# Substitutions in a minibinder designed against a Sulfolobaceae DUF302 domain-containing protein

The starting design was a 70-residue helical minibinder that could not be placed with confidence on its target, a DUF302 domain-containing protein from Sulfolobaceae. Binding was never measured; all structures and effects described here came from a structure prediction model.

Target sequence: MFNVKECKLGFNECVKTLIERIKSSGAEVFAIIDHSENARKVGLSLEPTIVIYFGNPSVGTLLMLHNRHVAYELPLRFLVWSENNVVKIGYRKPSEVGEEYDIRNKELLDKMDKFVEGLLSNL

Starting binder sequence: MSLSRETVEELMREAAEAAGGDPERAVKSARFIRNLLDNDPDTRELMIELMRHRLPPEQHREFVRELRSQ

The predicted pose of the binder on its target:
């Protein structure tokens, strides 16, 4: 399922904090897609909305070797958006994604859940 | 909770292959994996042993120092 948590920081500070935490963990930020900027470029208005794609290639490869279809759900993502002056973070738990794709390494998936939730701690 | 030996072996094999013989990249990947595993001492020592044959001695010594610095 899709999980949502409120971020107590402003939009830009929330995004900056998440990126800094991802990098400090040794994970990589693979891409950032700024939907509100893309909308602005064509004359449309959207409250701030971005997706941060992040993870570790070795862990991702191990999961994809078990079931290649999981590549559709990787890398891990945070959706960050502002809605009526409330900043929110959306994500899917790695264990929920892994269950859908019959990834049998439950303990690795649990560790990945804890990693993702740790990034969101005290936000 | 600890991961199975087989999972740790797979993670270390993938980390070494992704590093392509570059020790700095191997250390970065190991740092992430150590953090992912909550710095479990038994798993850390297994990681060190598995990388002994994948790194030159000098670089393995640096790898060991990095993993034990926490």
């Amino acid at each position: 399922m899709f999980n949502v948590k409120e971020c107590k920081l402003g939009f830009n500070e929330c995004v900056k904090t998440l990126i800094e935490r991802i990098k400090s963990s040794g994970a990589e930020v693979f891409a950032i897609i700024d939907h509100s900027e893309n909308a602005r470029k064509v004359g449309l208005s959207l409250e701030p909305t971005i997706v941060i794609y992040f993870g570790n290639p070795s862990v991702g490869t191990l999961l994809m070797l078990h079931n290649r279809h999981v590549a559709y759900e990787l890398p891990l993502r945070f959706l960050v958006w502002s809605e009526n002056n409330v900043v929110k973070i959306g994500y899917r738990k790695p264990s929920e994604v892994g269950e859908e794709y019959d990834i049998r390494n439950k303990e690795l998936l649990d560790k990945m859940d804890k990693f993702v939730e740790g990034l969101l701690s005290n936000l | 909770m600890s991961l199975s030996r087989e999972t740790v072996e797979e993670l270390m094999r993938e980390a070494a292959e992704a590093a392509g013989g570059d020790p700095e990249r191997a250390v970065k990947s190991a740092r992430f994996i150590r953090n992912l595993l909550d710095n479990d001492p038994d798993t850390r020592e297994l990681m060190i042993e598995l990388m002994r044959h994948r790194l030159p001695p000098e670089q393995h010594r640096e790898f060991v120092r990095e993993l034990r610095s926490q």

Each candidate was made from the running best and compared with it. Substitutions always refer to the binder, and residues of the target are identified as such.

## Candidate 1

The binder was modified through p.Glu10Ala/p.Ser29Leu, and its predicted affinity for the target fell. The pair removed a carboxylate from helix 1 and replaced a small hydroxyl-bearing residue in helix 2 with a larger hydrophobic one. Neither design docked convincingly, so no contact could explain the decline. The starting design was kept.

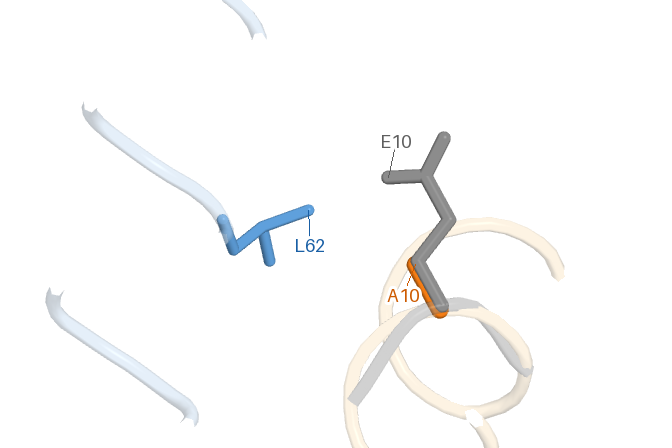
Close-up of p.Glu10Ala with target Leu62; in all close-ups the old side chain is gray, the new one orange and target residues blue. In every panel, a dashed line is a polar contact in that particular model; the text counts only contacts that most of the models share.

## Candidate 2

Relative to the running best, p.Leu11Ile/p.Lys28Arg did essentially nothing to predicted binding. Both substitutions were conservative, preserving an aliphatic side chain in helix 1 and a positive charge in helix 2. The binder's placement stayed uncertain, and the pair was not adopted.

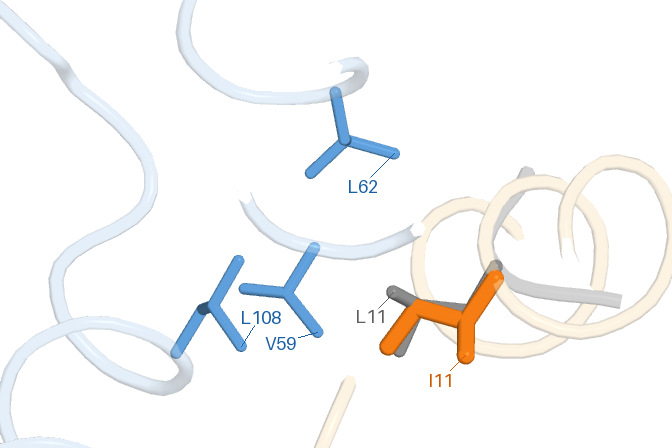
Close-up of p.Leu11Ile with target Val59, Leu62 and Leu108.

## Candidate 3

p.Ser4His/p.Glu10Leu left an equally good binder in the prediction. Contacts could nevertheless be assigned: His4, in the N-terminal loop, grazed target Glu107, while Leu10 in helix 1 packed against target Leu62. Pairing two leucines is chemically reasonable, but it brought no overall gain, and the starting design remained the running best.

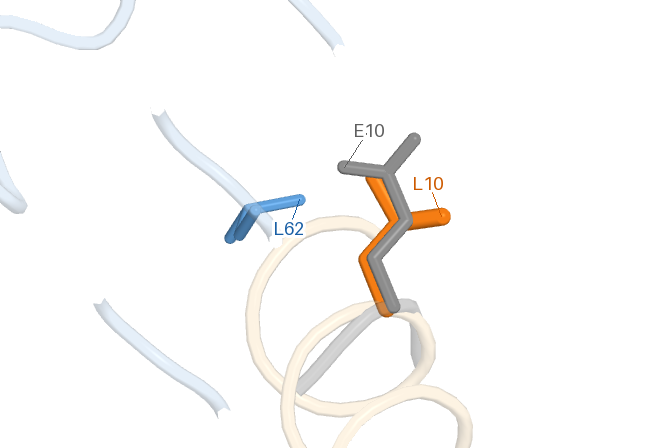
Close-up of p.Glu10Leu with target Leu62.

## Candidate 4

Applied to the running best, p.Leu11Glu/p.Glu14Asp disfavored modelled binding. Helix 1 exchanged a hydrophobic side chain for a charged one and acquired aspartate, a poorer helix former than glutamate. Either change could have been costly, but there was no reliable pose in which to examine them. The candidate was discarded.

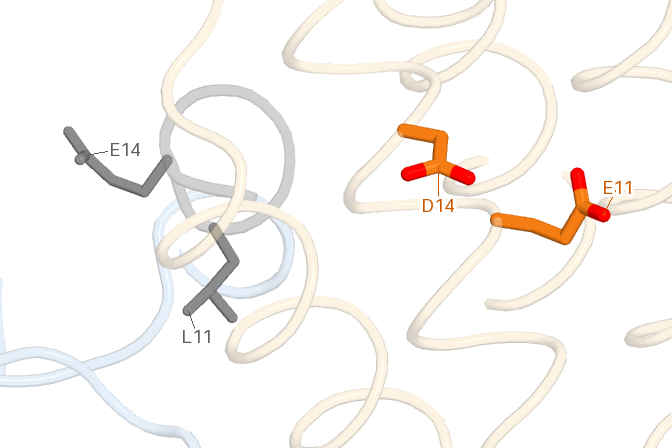
Close-up of p.Leu11Glu/p.Glu14Asp, with the old binder superposed on the new pose and no target residue near enough to draw.

## Candidate 5

With p.Met1Thr/p.Asn35Gln, the computed affinity held steady. The N-terminal residue became smaller and more polar, and an amide side chain in helix 2 grew by one methylene. The binder still lacked a defined position on the target, and neither substitution was carried forward.

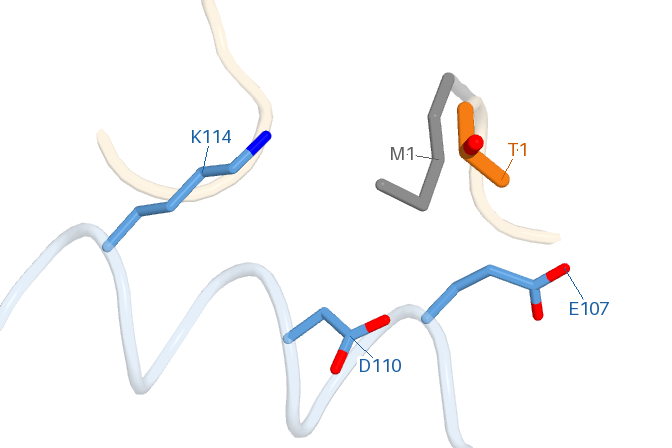
Close-up of p.Met1Thr with target Glu107, Asp110 and Lys114.

## Candidate 6

The effect of p.Leu37Asp/p.Arg44Lys was to reduce predicted binding. The helix 3 substitution conserved charge, whereas the one in helix 2 put a short acid in place of leucine. Losing that leucine may have weakened the binder's own packing, although the uncertain docking gave no evidence on the cause. The running best was unchanged.

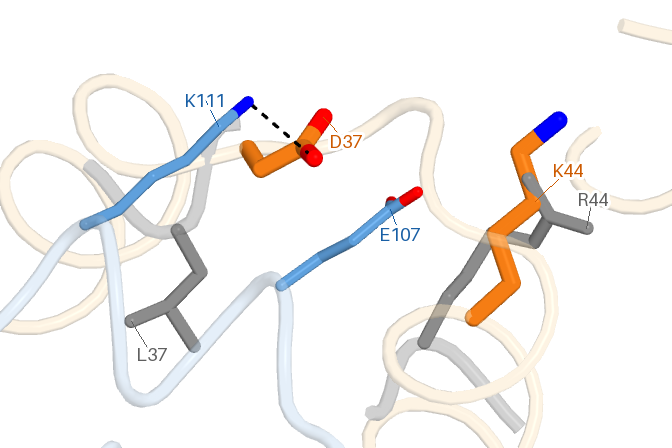
Close-up of p.Leu37Asp/p.Arg44Lys with target Glu107 and Lys111, the old binder superposed on the new pose.

## Candidate 7

p.Ala15Thr/p.Leu36Pro produced what was predicted to be a weaker binder. Threonine in helix 1 is less suited to a helix than alanine, and proline in helix 2 cannot donate a backbone hydrogen bond. Helix disruption was therefore a plausible cause, though no dependable contacts were available. The pair was dropped.

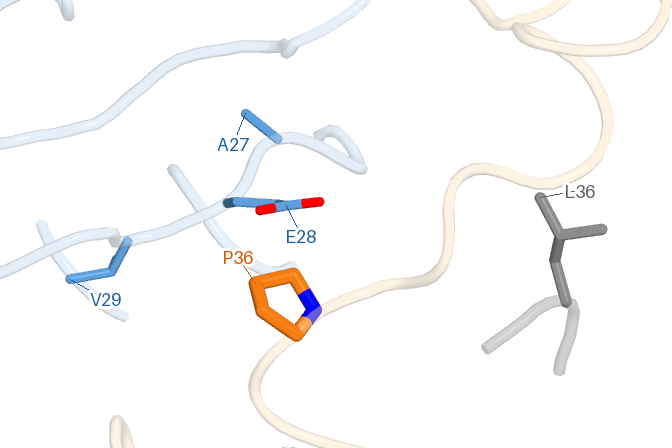
Close-up of p.Leu36Pro with target Ala27, Glu28 and Val29, the old binder superposed on the new pose.

## Candidate 8

Introduced into the running best, p.Glu10Asp/p.Phe32Arg was unfavorable for computed binding. An acid in helix 1 was shortened, and an aromatic ring in helix 2 gave way to a flexible cation that is harder to bury. Neither design had a settled pose, so the loss could not be traced to a contact. The candidate was not retained.

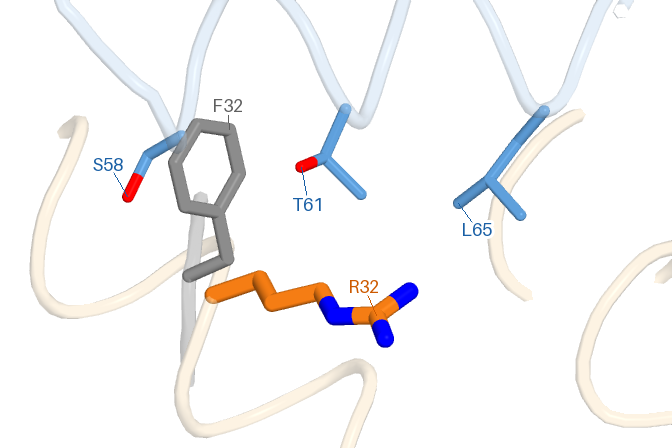
Close-up of p.Phe32Arg with target Ser58, Thr61 and Leu65, the old binder superposed on the new pose.

## Candidate 9

When the binder was altered through p.Leu3Tyr/p.Leu37Glu, its expected affinity fell. The N-terminal loop gained a bulky aromatic residue and helix 2 an acid, while docking remained unresolved. Both candidates with an acid at position 37 had now fared worse, suggesting a need for hydrophobicity there, but each carried a second substitution. The starting design was again kept.

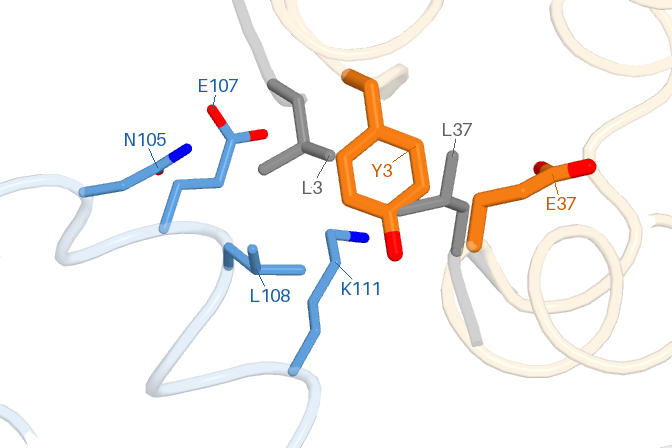
Close-up of p.Leu3Tyr/p.Leu37Glu with target Asn105, Glu107, Leu108 and Lys111.

## Candidate 10

Compared with the running best, p.Glu10Asp/p.Glu14Lys made essentially no difference to modelled binding. Shortening one acid and reversing a charge a turn farther along helix 1 did not establish a pose, and the pair was set aside. Because Asp10 was tolerated here, p.Phe32Arg became the likelier cause of the loss in candidate 8.

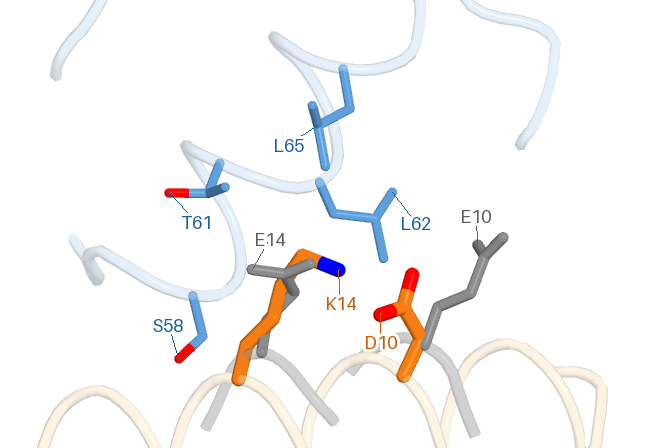
Close-up of p.Glu14Lys/p.Glu10Asp with target Ser58, Thr61, Leu62 and Leu65.

## Candidate 11

p.Met1Ser/p.Val8Ile made the design a stronger binder in the prediction, and it now took up a defined position on the target. Ser1, in the N-terminal loop, only brushed target Lys111, and Ile8 in helix 1 made no consistent target contact, so direct interactions did not explain the gain. The larger isoleucine might have improved packing within the binder. This candidate became the running best.

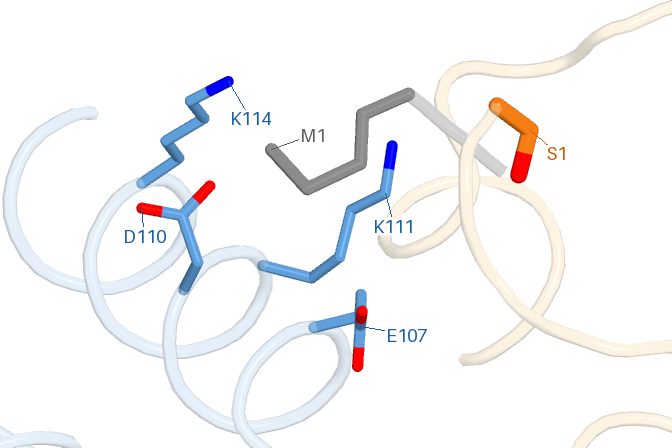
Close-up of p.Met1Ser with target Glu107, Asp110, Lys111 and Lys114.

## Candidate 12

Applied to the running best, p.Glu14His/p.Ser29Asn was neutral for predicted binding. In helix 1, Glu14 had rested against target Ser58; His14 formed backbone-mediated hydrogen bonds with that residue and extended its packing to target Thr61 and Leu62. In helix 2, however, the hydrogen bond from Ser29 to target Asn56 dwindled to a glancing contact from Asn29. Gain and loss may have cancelled, and neither substitution was kept.

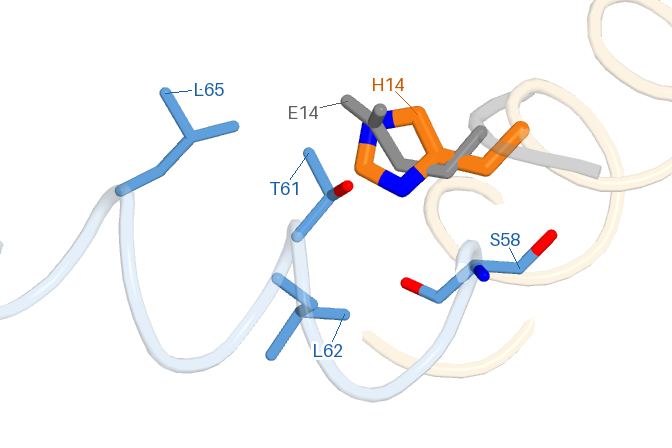
Close-up of p.Glu14His with target Ser58, Thr61, Leu62 and Leu65.

## Candidate 13

On modification through p.Glu10Tyr/p.Leu11Trp, the binder's predicted affinity fell sharply. In helix 1, Glu10 had lain against target Leu62, and Leu11 against target Val59 and Leu62. With large aromatic rings at both positions, the binder could no longer be placed reliably. This helical patch of the target probably could not accommodate so much bulk, although the effects of the two rings were not separated. Candidate 11 remained the running best.

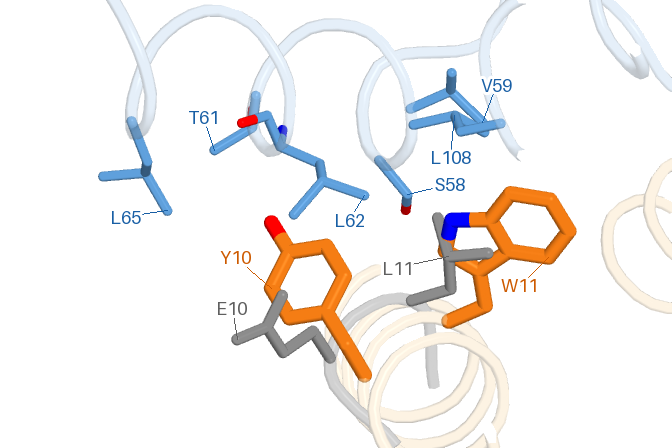
Close-up of p.Leu11Trp/p.Glu10Tyr with target Ser58, Val59, Thr61, Leu62, Leu65 and Leu108.

## Candidate 14

Relative to the running best, p.Lys28Leu/p.Phe32Leu reduced computed binding, and the defined pose was lost. In helix 2, Lys28 had packed against target Gly26, while Phe32 had spanned target Ser25, Gly26, Ala27, Asn56, Val59 and Phe115. Leucine is hydrophobic but probably could not fill the space occupied by a flat ring. That reading agreed with candidate 8, although the loss of Lys28 may also have mattered. The pair was discarded.

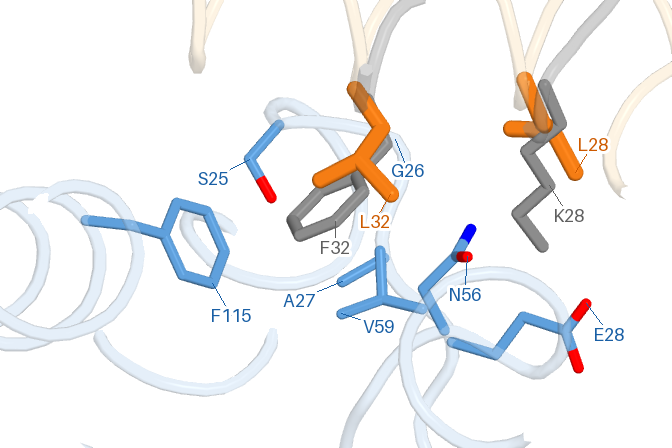
Close-up of p.Phe32Leu/p.Lys28Leu with target Ser25, Gly26, Ala27, Glu28, Asn56, Val59 and Phe115.

## Candidate 15

p.Glu14Ile/p.Ala18Glu left the design a much stronger predicted binder. Where Glu14 had packed only against target Ser58, Ile14 also reached target Thr61 and Leu62, presenting a nonpolar surface suited to their methyl groups. One turn along helix 1, Ala18 had made no lasting contact, whereas the longer Glu18 hydrogen-bonded to target Ser58.

His14 had reached the same residues without a net gain in candidate 12, so the nature of the side chain, the added Glu18 bond or the retention of Ser29 could have made the difference. Both substitutions passed into the new running best.

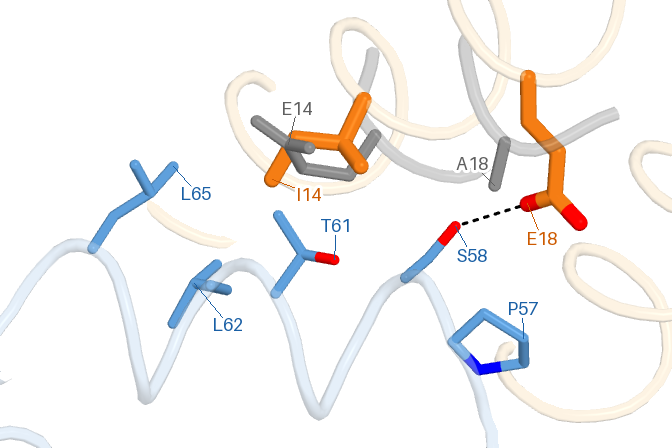
Close-up of p.Glu14Ile/p.Ala18Glu with target Pro57, Ser58, Thr61, Leu62 and Leu65.

## Candidate 16

In the running best, p.Ser1Met/p.Arg25Gln disfavored predicted binding. Ser1 had been hydrogen-bonded through its backbone to target Lys111; the restored methionine instead lay against target Glu107. In helix 2, the salt bridge between Arg25 and target Glu28 became a hydrogen bond from neutral Gln25, and binder Lys28 lost its packing against target Gly26. Any of these changes could have contributed, and candidate 15 was kept.

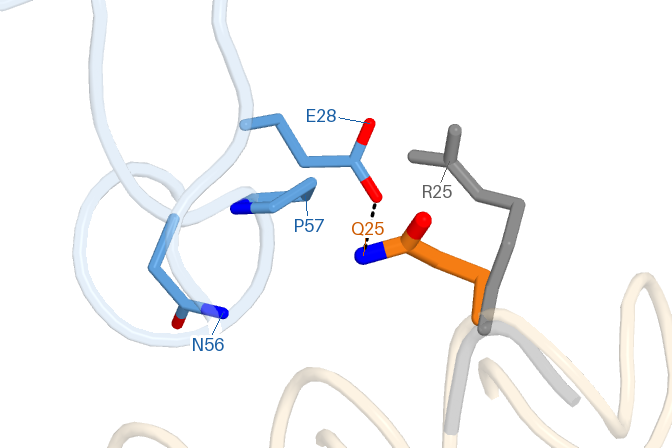
Close-up of p.Arg25Gln with target Glu28, Asn56 and Pro57.

## Candidate 17

The binder was next modified through p.Lys28Arg/p.Ile33Leu, both in helix 2, and its computed affinity rose. Arg28 kept the packing that lysine had made against target Gly26 but not that against target Glu28. Ile33 had skimmed target Ser58 and Val59, whereas Leu33 had no persistent target contact.

Elsewhere, binder Leu3, Leu11 and Arg31 gained packing against target Lys111, Ser58 and Ser25, respectively. The Arg25 salt bridge to target Glu28 and the Ser29 hydrogen bond to target Asn56 were lost. The benefit may thus have come from a small reseating of the binder. This candidate became the running best.

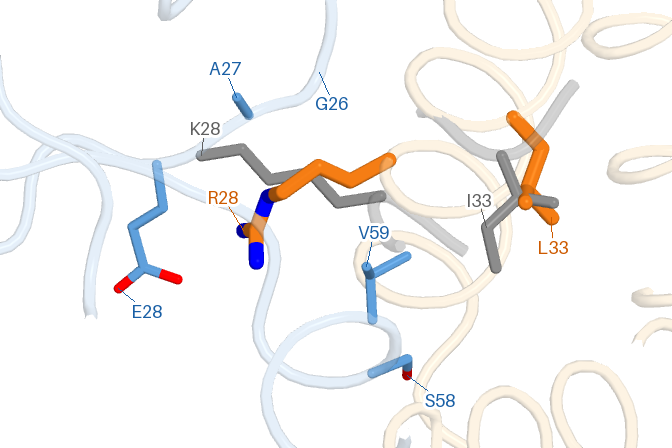
Close-up of p.Lys28Arg/p.Ile33Leu with target Gly26, Ala27, Glu28, Ser58 and Val59.

## Candidate 18

What p.Glu10Leu/p.Ile14Thr did to expected binding was to reduce it. In helix 1, Leu10 packed against target Leu62 just as glutamate had. The smaller, more polar Thr14 still met target Ser58 and Thr61 but no longer reached target Leu62. Since Leu10 had been part of a neutral pair in candidate 3, the loss of nonpolar packing at position 14 was the more probable cause. The running best was retained.

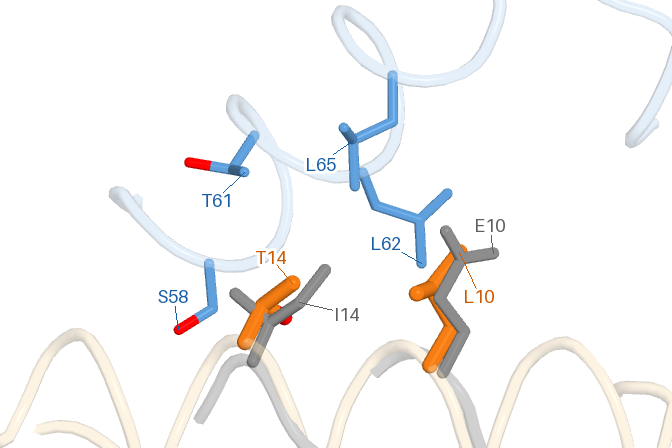
Close-up of p.Ile14Thr/p.Glu10Leu with target Ser58, Thr61, Leu62 and Leu65.

## Candidate 19

p.Ala15Phe/p.Asp40Ser left a weaker binder in the model. Despite its size, Phe15 in helix 1 made only the marginal contact with target Ser58 that alanine had, and loop position 40 engaged the target with neither side chain. The salt bridge from binder Arg25 to target Glu28 returned, while binder Leu11 lost its packing against target Ser58. This partial reversal of the changes in candidate 17 suggested a less favorable seating, and the pair was not adopted.

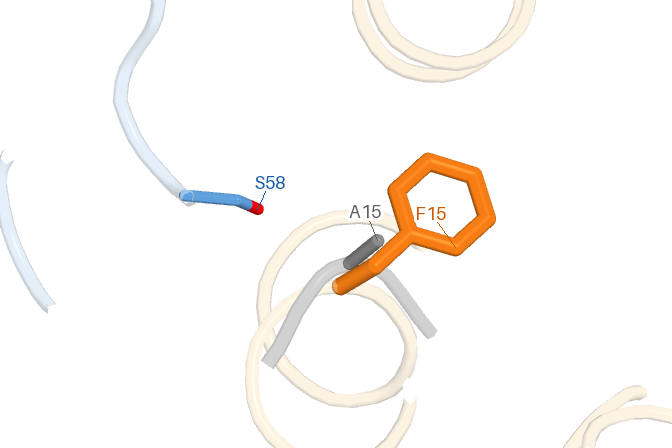
Close-up of p.Ala15Phe with target Ser58.

## Final design

The best design overall was candidate 17, which carried p.Met1Ser/p.Val8Ile/p.Glu14Ile/p.Ala18Glu/p.Lys28Arg/p.Ile33Leu. It was predicted to bind far better than the starting design, through a confidently modelled interface.

Final binder sequence: SSLSRETIEELMRIAAEEAGGDPERAVRSARFLRNLLDNDPDTRELMIELMRHRLPPEQHREFVRELRSQ

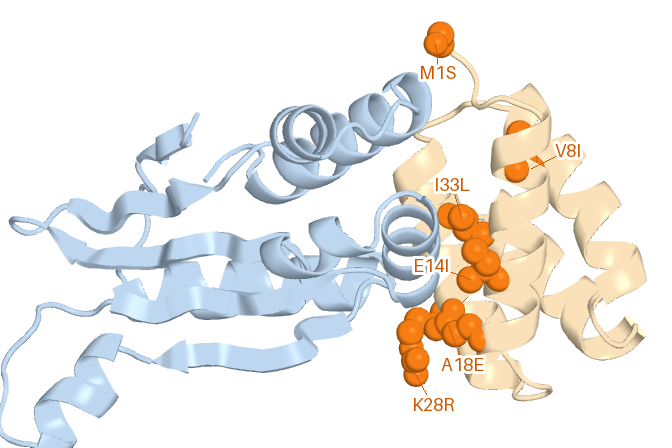
The whole final complex, with the target pale blue, the binder pale orange and side chains that differ from the start shown as orange spheres.

## What the predictions favored

Because substitutions were tested in pairs, preferences at single positions were inferences. On helix 1, the predictions favored medium-sized aliphatic side chains: Leu11 against target Ser58, Val59 and Leu62, and Ile14 against target Ser58, Thr61 and Leu62. Polar residues flanked them, with Thr7 hydrogen-bonded to target Asn105, and Glu18 packed against target Pro57 and hydrogen-bonded to target Ser58. Glu10 also lay against target Leu62, and leucine offered no evident advantage there.

On helix 2, they favored an aromatic ring at position 32. Phe32 packed against target Gly26, Ala27, Asn56, Val59 and Phe115 and shared a backbone hydrogen bond with target Ser25. Around it, the long side chains of Arg28 and Arg31 covered target Gly26, and Asn35 hydrogen-bonded to the backbone of target Ser25. Further nonpolar packing came from Leu36 against target Lys111 and Met112, and from loop residue Leu3 against target Glu107, Leu108 and Lys111. The salt bridge to target Glu28 appeared dispensable.

The predictions argued against large aromatics at positions 10 and 11 together or at 15, acids in place of Leu11 or Leu37, threonine at 14, proline at 36, and leucine or arginine at 32. Overall, they favored closely fitted nonpolar side chains on intact helices, bordered by hydrogen-bonding residues.